# Design review: a minibinder against a Weissella MarR family protein

Target, a MarR family protein from Weissella: MTNREELFMTAYMDVVEKFMQLNRRAVTTQFQDYKHAEVETVALVGQLDQPNVTELAEATGMTRGGVTKLMNKLVEKDLVVAFQKPANKKERYFRLTESGEELNRRHEALHNDIYARDEAIFATLSDTELNQMLAFAQTLTDHFDDRLQQDKD

Starting binder, 63 residues: DLFKFIYRSMDFTQGFLDLAEEEEENDDDDEPYFTKEQTDKLKAILFVLMGIYFIILLIKRKK

In silico complex, binder last:
């Protein structure tokens, strides 16, 4: 007994994995000396503006020890600087170095290239293909909406 | 822009999921970056974001 549902889910999971591999390759090619998480954490430090360990743990979902371990590696690589504020001497705060700021600019440039890559891929789909995908999505949405309504009753 | 926000969210989530999975493979005794529960949550978030991302791209093409 062949299950077309299993084949579909397997194909979808394969697409997800291929997309993850493609993005991982783009990051590692552009940032050969850094792990993907390091590049994302540097961006987060810039975004949060001088975060402490608690704020980074909340934003990343990492354990506090995990944040400390990662941030120590970023300090070693001269991407961030650790400091204390007089108001909170129990926490380490972080800010970007000039190298960290440059890394962020390169990261944003890569994002723009990826946006164009993926839009171009989807531009090749026919209207028929698109409408079939949208119809399937609507069917699933209707099904789950029905189940959610039943659970409230 | 919702499309760019969703992609940035996927990129962020993937970066930390890769870190979590690398730690599991090394069987490191050092303090972990993520608990097992947190790693499973990252996987679920990425899966959902990927679905949203592809739907948004399809909608943008139609316009």
């Amino acid at each position: 007994m062949t299950n077309r549902e299993e084949l579909f889910m397997t194909a979808y999971m394969d697409v997800v994995e291929k997309f993850m591999q493609l993005n991982r390759r783009a990051v590692t090619t552009q940032f050969q000396d850094y792990k993907h998480a390091e590049v994302e954490t540097v961006a987060l430090v810039g975004q949060l503006d001088q975060p402490n360990v608690t704020e980074l743990a909340e934003a990343t979902g990492m354990t506090r020890g995990g944040v400390t371990k990662l941030m120590n590696k970023l300090v070693e690589k001269d991407l961030v600087v650790a400091f204390q504020k007089p108001a909170n001497k129990k926490e380490r705060y972080f800010r970007l170095t000039e190298s960290g700021e440059e890394l962020n600019r390169r990261h944003e440039a890569l994002h723009n290239d990826i946006y164009a890559r993926d839009e171009a891929i989807f531009a090749t789909l026919s209207d028929t293909e698109l409408n079939q995908m949208l119809a399937f999505a609507q069917t699933l949405t209707d099904h789950f909406d029905d189940r959610l309504q039943q659970d409230k009753d | 822009d919702l499309f760019k926000f969703i992609y940035r969210s996927m990129d962020f989530t993937q970066g930390f999921l890769d870190l979590a999975e690398e730690e599991e493979e090394n069987d490191d005794d050092d303090e972990p970056y993520f608990t097992k529960e947190q790693t499973d949550k990252l996987k679920a978030i990425l899966f959902v974001l990927m679905g949203i991302y592809f739907i948004i791209l399809l909608i943008k093409r139609k316009k």

The binder began as two helices joined by a loop. The first helix crossed target H36, E40 and Y115, the loop followed target G61 to K73, and the second helix covered a largely hydrophobic surface including target V16, F19 and F122. Below, residues belong to the binder unless identified as the target's.

All structures and effects of sequence changes were inferred from computational predictions, not measured.

## Trial 1: Y to A at position 7, F to H at 12, M to W at 50

These changes were predicted to destabilize the starting complex greatly, leaving no reliable binding arrangement. Y7 had rested against target F19, H111, I114 and Y115, F12 against target L44, and M50 against target V16. Lost packing or crowding by tryptophan could have been responsible.

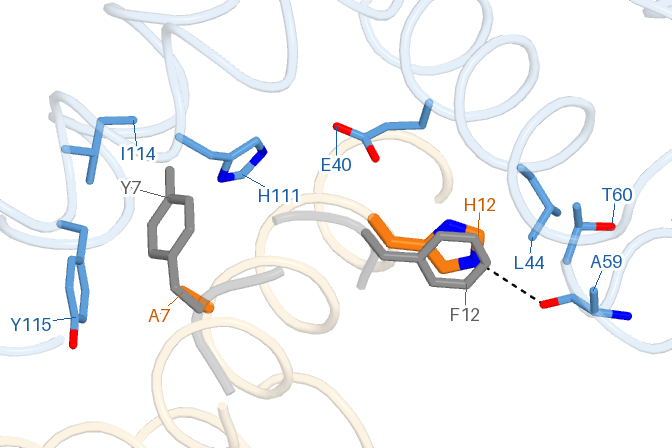
F to H at 12 and Y to A at 7 near target L44 and Y115, with old side chains gray, new ones orange and target residues blue. Here and below, any dashes link polar atoms that lie close in one sampled model; the discussion ignores those that don't recur across predictions.

## Trial 2: M to Y at position 10, F to L at 16, F to V at 47

Predicted to stabilize the complex, this set became the running best. Y10 kept methionine's contact with target F19 and also reached N23, a mixed surface that plausibly suited a ring with a polar tip. L16 retained only target T60, and V47 let go of target Y12 and M13. No change could be credited alone.

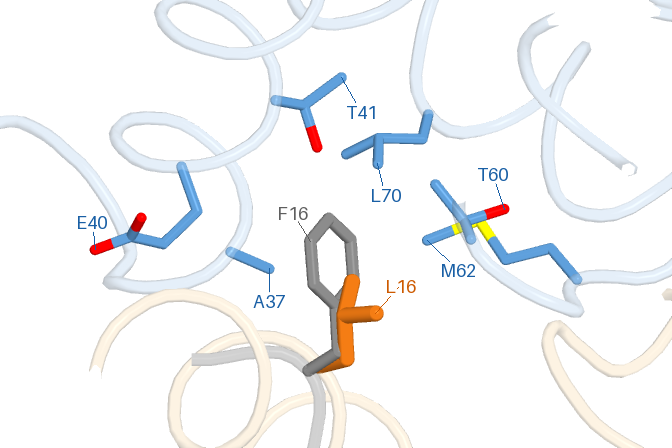
F to L at 16 beside target A37, T60 and M62.

## Trial 3: D to S at position 11, K to R at 60

This pair was predicted to stabilize the complex and was carried forward. D11 had held a negative charge near target E40. Serine hydrogen-bonded to that glutamate instead, and relief of repulsion may have outweighed the bonds lost to target N23, H107 and H111. R60 preserved the salt bridge to target E119.

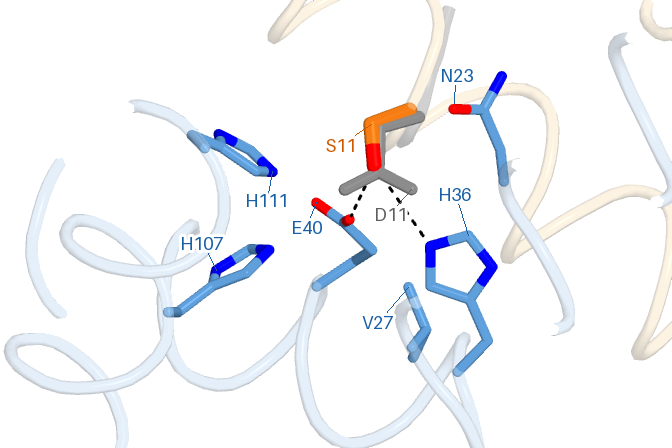
D to S at 11 among target H36, E40, H107 and H111.

## Trial 4: K to Y at position 4, Y to D at 10, Y to L at 53

A large destabilization was predicted, and the binder could not be placed reliably. K4 had leaned on target Y115, while both tyrosines had touched target F19. Their replacement probably cost hydrophobic cover, and leucine could not reproduce the hydrogen bond from Y53 to target D118.

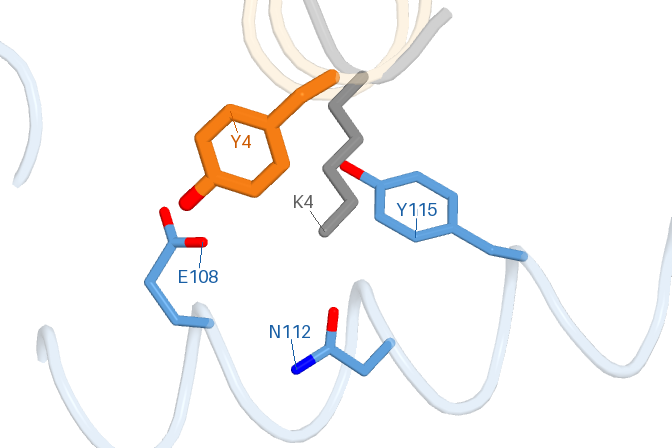
K to Y at 4 near target Y115, overlaid on the earlier pose.

## Trial 5: Y to E at position 7, E to L at 22, F to Y at 54

The combination was predicted to destabilize the complex severely, leaving its geometry uncertain. It removed the ring beside target I114 and Y115 and the charge paired with target K35. It also added a hydroxyl where F54 had met target V15, F19 and F122, a possible burial penalty.

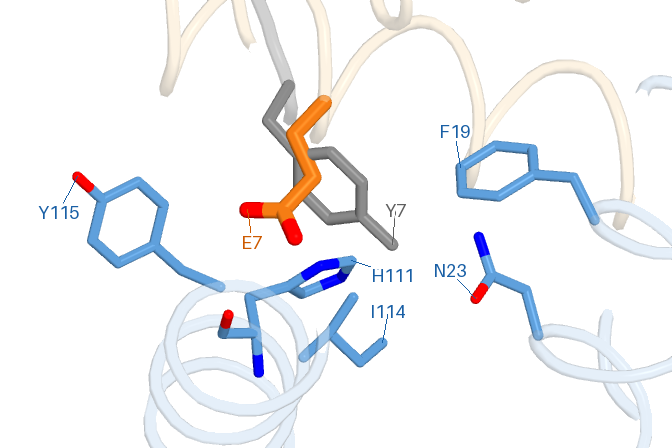
Y to E at 7 near target H111, I114 and Y115.

## Trial 6: R to M at position 8, F to D at 12, E to D at 31

Strong destabilization was predicted, with no dependable placement. F12 had lain against target E40, L44 and T60, so aspartate may have traded packing for charge repulsion. R8 had only grazed the target, and E31 had made a backbone hydrogen bond with target K69.

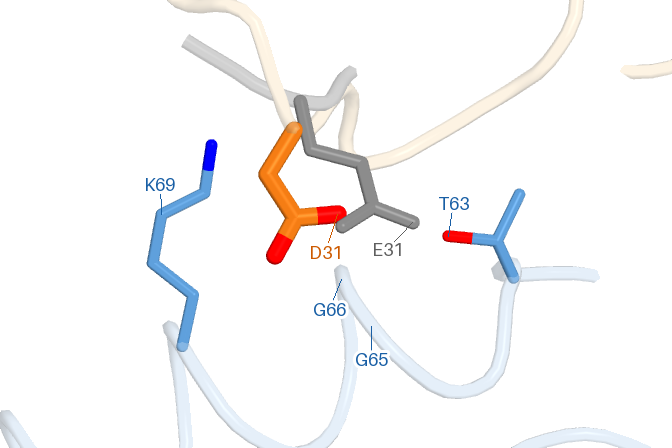
E to D at 31 near target G65 and K69.

## Trial 7: F to L at position 12, L to V at 46, M to T at 50

These changes were predicted to stabilize the complex and joined the running best. L12 gave up target T60, stayed against E40 and L44, and added a backbone hydrogen bond with E40. V46 still met target M20, and T50 target V16 and F19. The smaller side chains may have let the helices settle, since Y10 gained contact with target M20 and a hydrogen bond to N23.

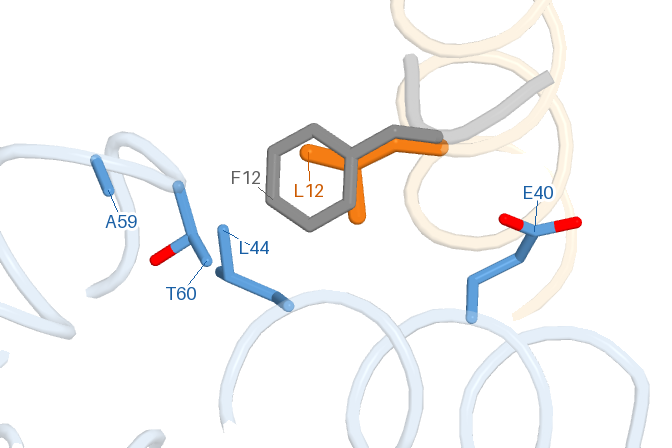
F to L at 12 beside target E40, L44 and T60.

## Trial 8: S to E at position 9, G to F at 51

The pair was predicted to destabilize the complex. Position 9 made no lasting contact in either form. F51 added packing against target Y12, but F54 lost target V15 and I55 lost target M133, suggesting that the new bulk displaced its neighbors.

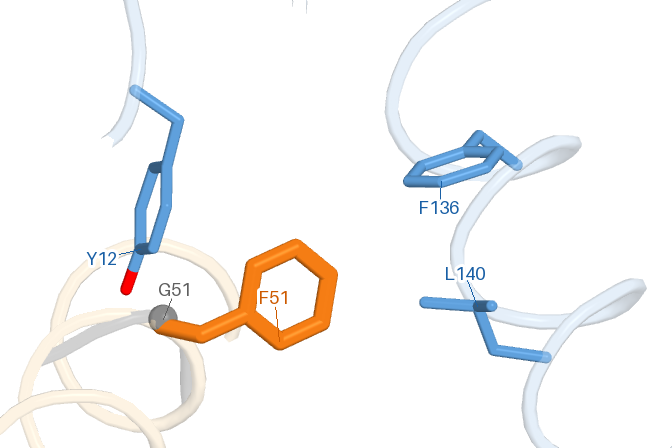
G to F at 51 near target Y12, F136 and L140.

## Trial 9: R to S at position 8, Y to H at 10, S to R at 11

This set was predicted to destabilize the complex substantially. H10 kept target F19 but lost M20 and N23. R11 exchanged serine's hydrogen bond to target E40 for a salt bridge to E108 and contact with H111, apparently too little compensation. Position 8 remained peripheral.

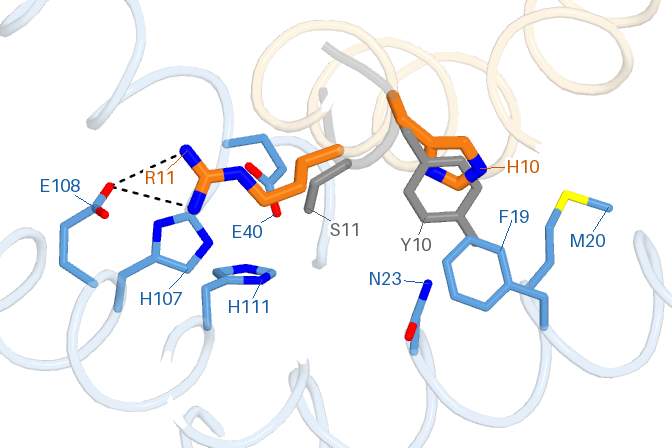
S to R at 11 and Y to H at 10 near target F19, N23, E40 and E108.

## Trial 10: Y to I at position 33, V to L at 47

Predicted stability was essentially unchanged, and the running best stood. I33 lost target M62, K69, L70 and K73 but kept G66 and the backbone pairing with T63, which may have mattered more than the ring. L47 stayed on target Y12 and swapped M13 for V16.

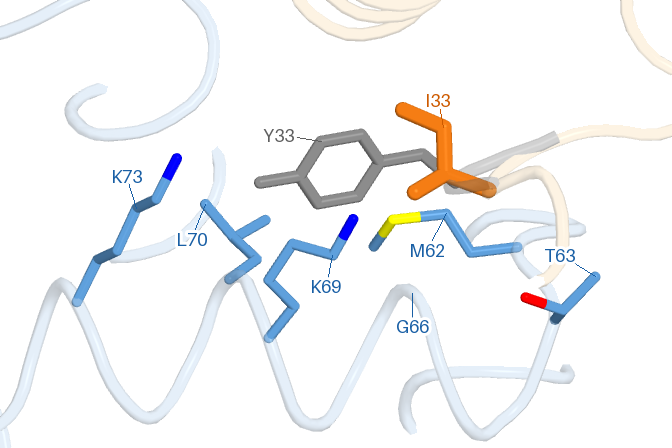
Y to I at 33 near target T63, G66 and K73.

## Trial 11: I to V at position 6, K to R at 41, K to A at 62

The changes were predicted to be roughly neutral and were not kept. Positions 6 and 41 had no persistent target contact before or after, and position 62 merely brushed the surface, consistent with minor roles.

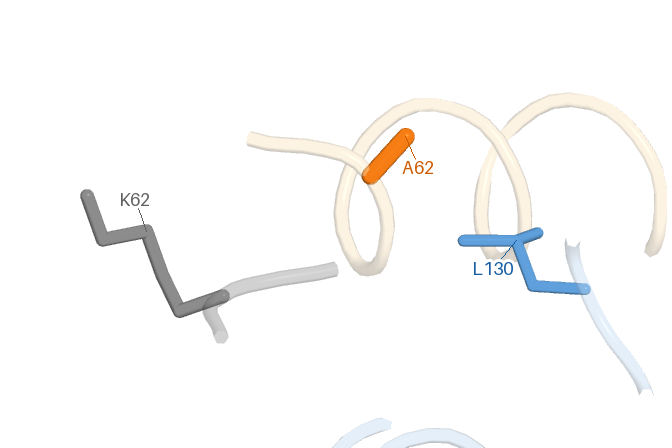
K to A at 62 near target L130, with the old binder overlaid on the new pose.

## Trial 12: Y to Q at position 10, L to F at 16, T to I at 50

Together these were predicted to destabilize the complex greatly. Q10 held target F19 but lost M20 and the hydrogen bond to N23. F16 added target A37 and M62, and I50 added target M20, yet L12 lost its backbone bond with target E40. Extra local packing may have come at the expense of overall fit.

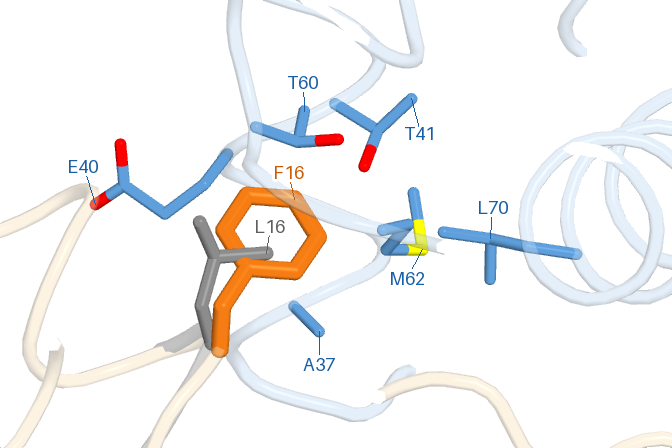
L to F at 16 beside target A37, T60 and M62.

## Trial 13: G to S at position 15, L to P at 58

The prediction was a sharply destabilized complex. S15 pressed against target H36, A37 and E40, which glycine had only skimmed, and may have shifted the first helix. P58 lost target E129 and M133 while gaining L125; lacking a backbone amide hydrogen, proline could also have weakened the second helix.

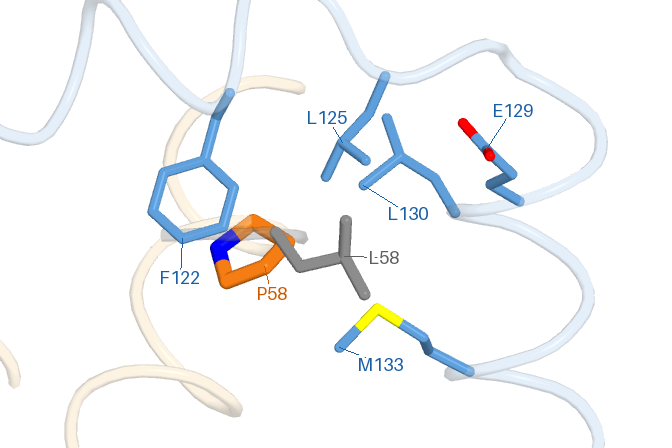
L to P at 58 among target F122, L130 and M133.

## Trial 14: L to F at position 16, L to I at 58, R to K at 61

This variant was predicted to destabilize the complex. F16 broadened its contacts, but I58 lost target E129 and L130. K61 kept only target F122, giving up the salt bridge to D127 and hydrogen bonds to the L125 and S126 backbone. That network probably depended on arginine's branched head as well as its charge.

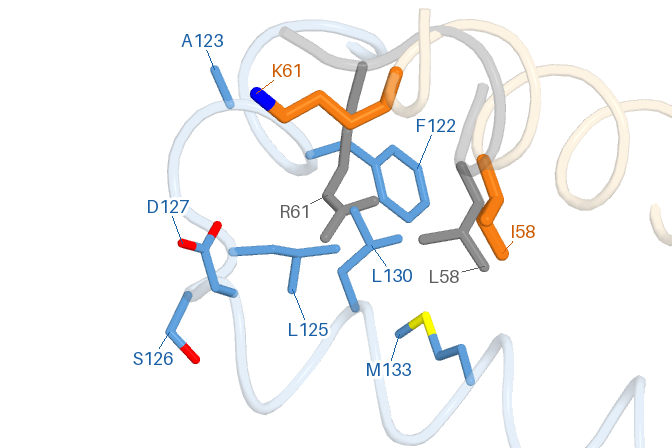
L to I at 58 and R to K at 61 near target F122, D127 and L130.

## Trial 15: Y to L at position 7, T to S at 35

Destabilization was predicted for this pair. L7 retained target H111 but no longer reached I114 or Y115, and Y10 lost target M20 and N23. Because T35 had scarcely met the target, the missing ring was the likelier cause.

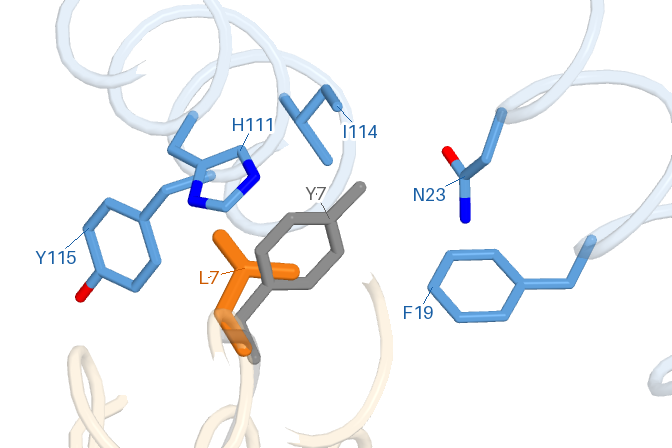
Y to L at 7 beside target H111, I114 and Y115.

## Trial 16: P to H at position 32, V to F at 46, L to M at 57

The set was predicted to destabilize the complex. Each position kept its partners, so those contacts did not explain the result. Elsewhere, Y10 lost target M20 and N23, and T50 lost target F19, perhaps through crowding by F46.

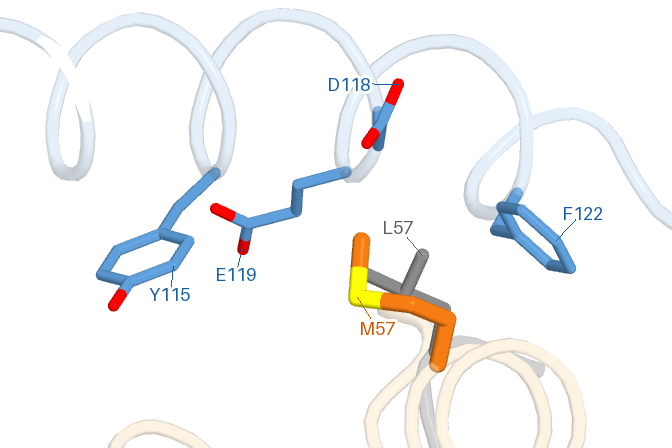
L to M at 57 beside target D118, E119 and F122.

## Trial 17: Y to V at position 10, Q to L at 14, F to L at 54

These changes were predicted to destabilize the complex heavily. V10 and L14 lacked the polar groups that had bonded to target N23 and the M20 backbone. L54 lost target F19 and only grazed V15 and F122, suggesting that leucine underfilled the ring's space.

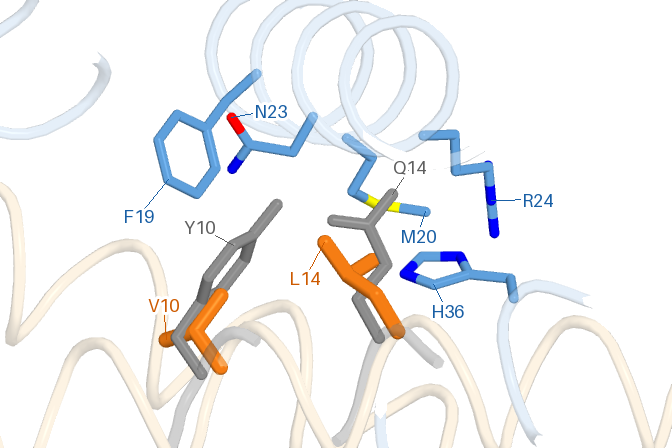
Q to L at 14 and Y to V at 10 near target F19, M20 and N23.

## Trial 18: E to T at position 31, Q to A at 38, F to R at 54

A major destabilization was predicted, with no trustworthy arrangement. E31 had contacted target G65 and K69, and Q38 had hydrogen-bonded to the target G61 backbone. Alanine could not supply that bond, and arginine was probably a poor match for the hydrophobic patch that F54 had occupied.

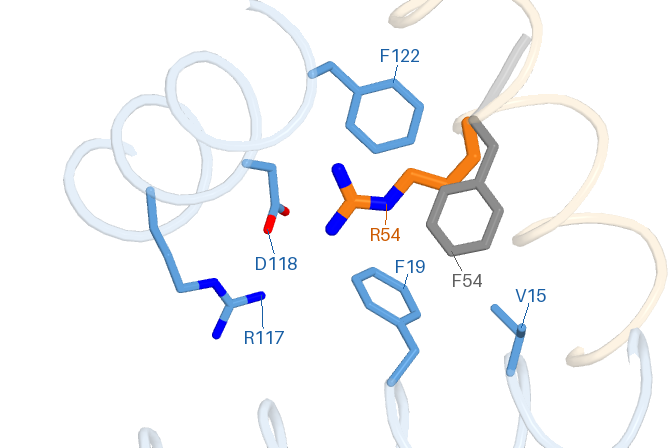
F to R at 54 near target V15, F19 and F122, overlaid on the earlier pose.

## The final design and what the target favors

The best design overall came from trial 7: DLFKFIYRSYSLTQGLLDLAEEEEENDDDDEPYFTKEQTDKLKAIVVVLTGIYFIILLIRRKK

It differed from the start by Y10, S11, L12, L16, V46, V47, T50 and R60, which together were predicted to stabilize the complex greatly and gave a confidently modelled interface.

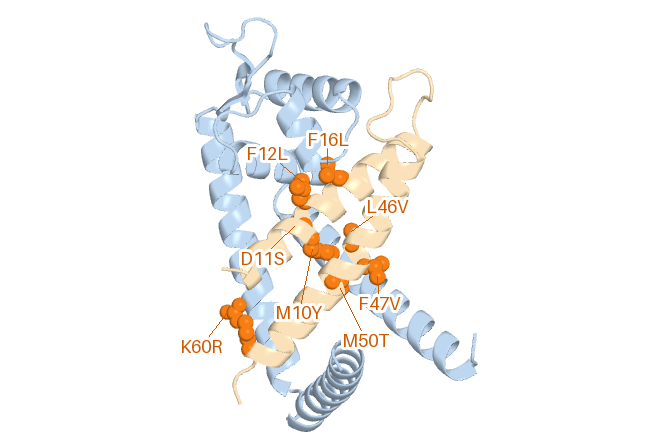
The final complex, with the target pale blue, the binder pale orange and changed side chains as orange spheres.

Because changes came in groups, preferences at single positions remained inferences. On the first helix, the predictions favored tyrosine at 7 against target H111, I114 and Y115, and tyrosine at 10 spanning target F19, M20 and N23. They also favored a small neutral hydrogen-bonding residue at 11 beside target E40, leucines at 12 and 16, and glutamine at 14. The loop's backbone pairing with target T63 survived a change of side chain at 33.

On the second helix, the predictions favored compact residues at 46 and 50, Y53 bonding to target D118, and F54 and L58 against the hydrophobic surface around target F122, followed by R61 reaching target D127. They disfavored variants with acids near target E40, added bulk at glycines 15 and 51, proline at 58, or replacements for Y7, Y10 and F54.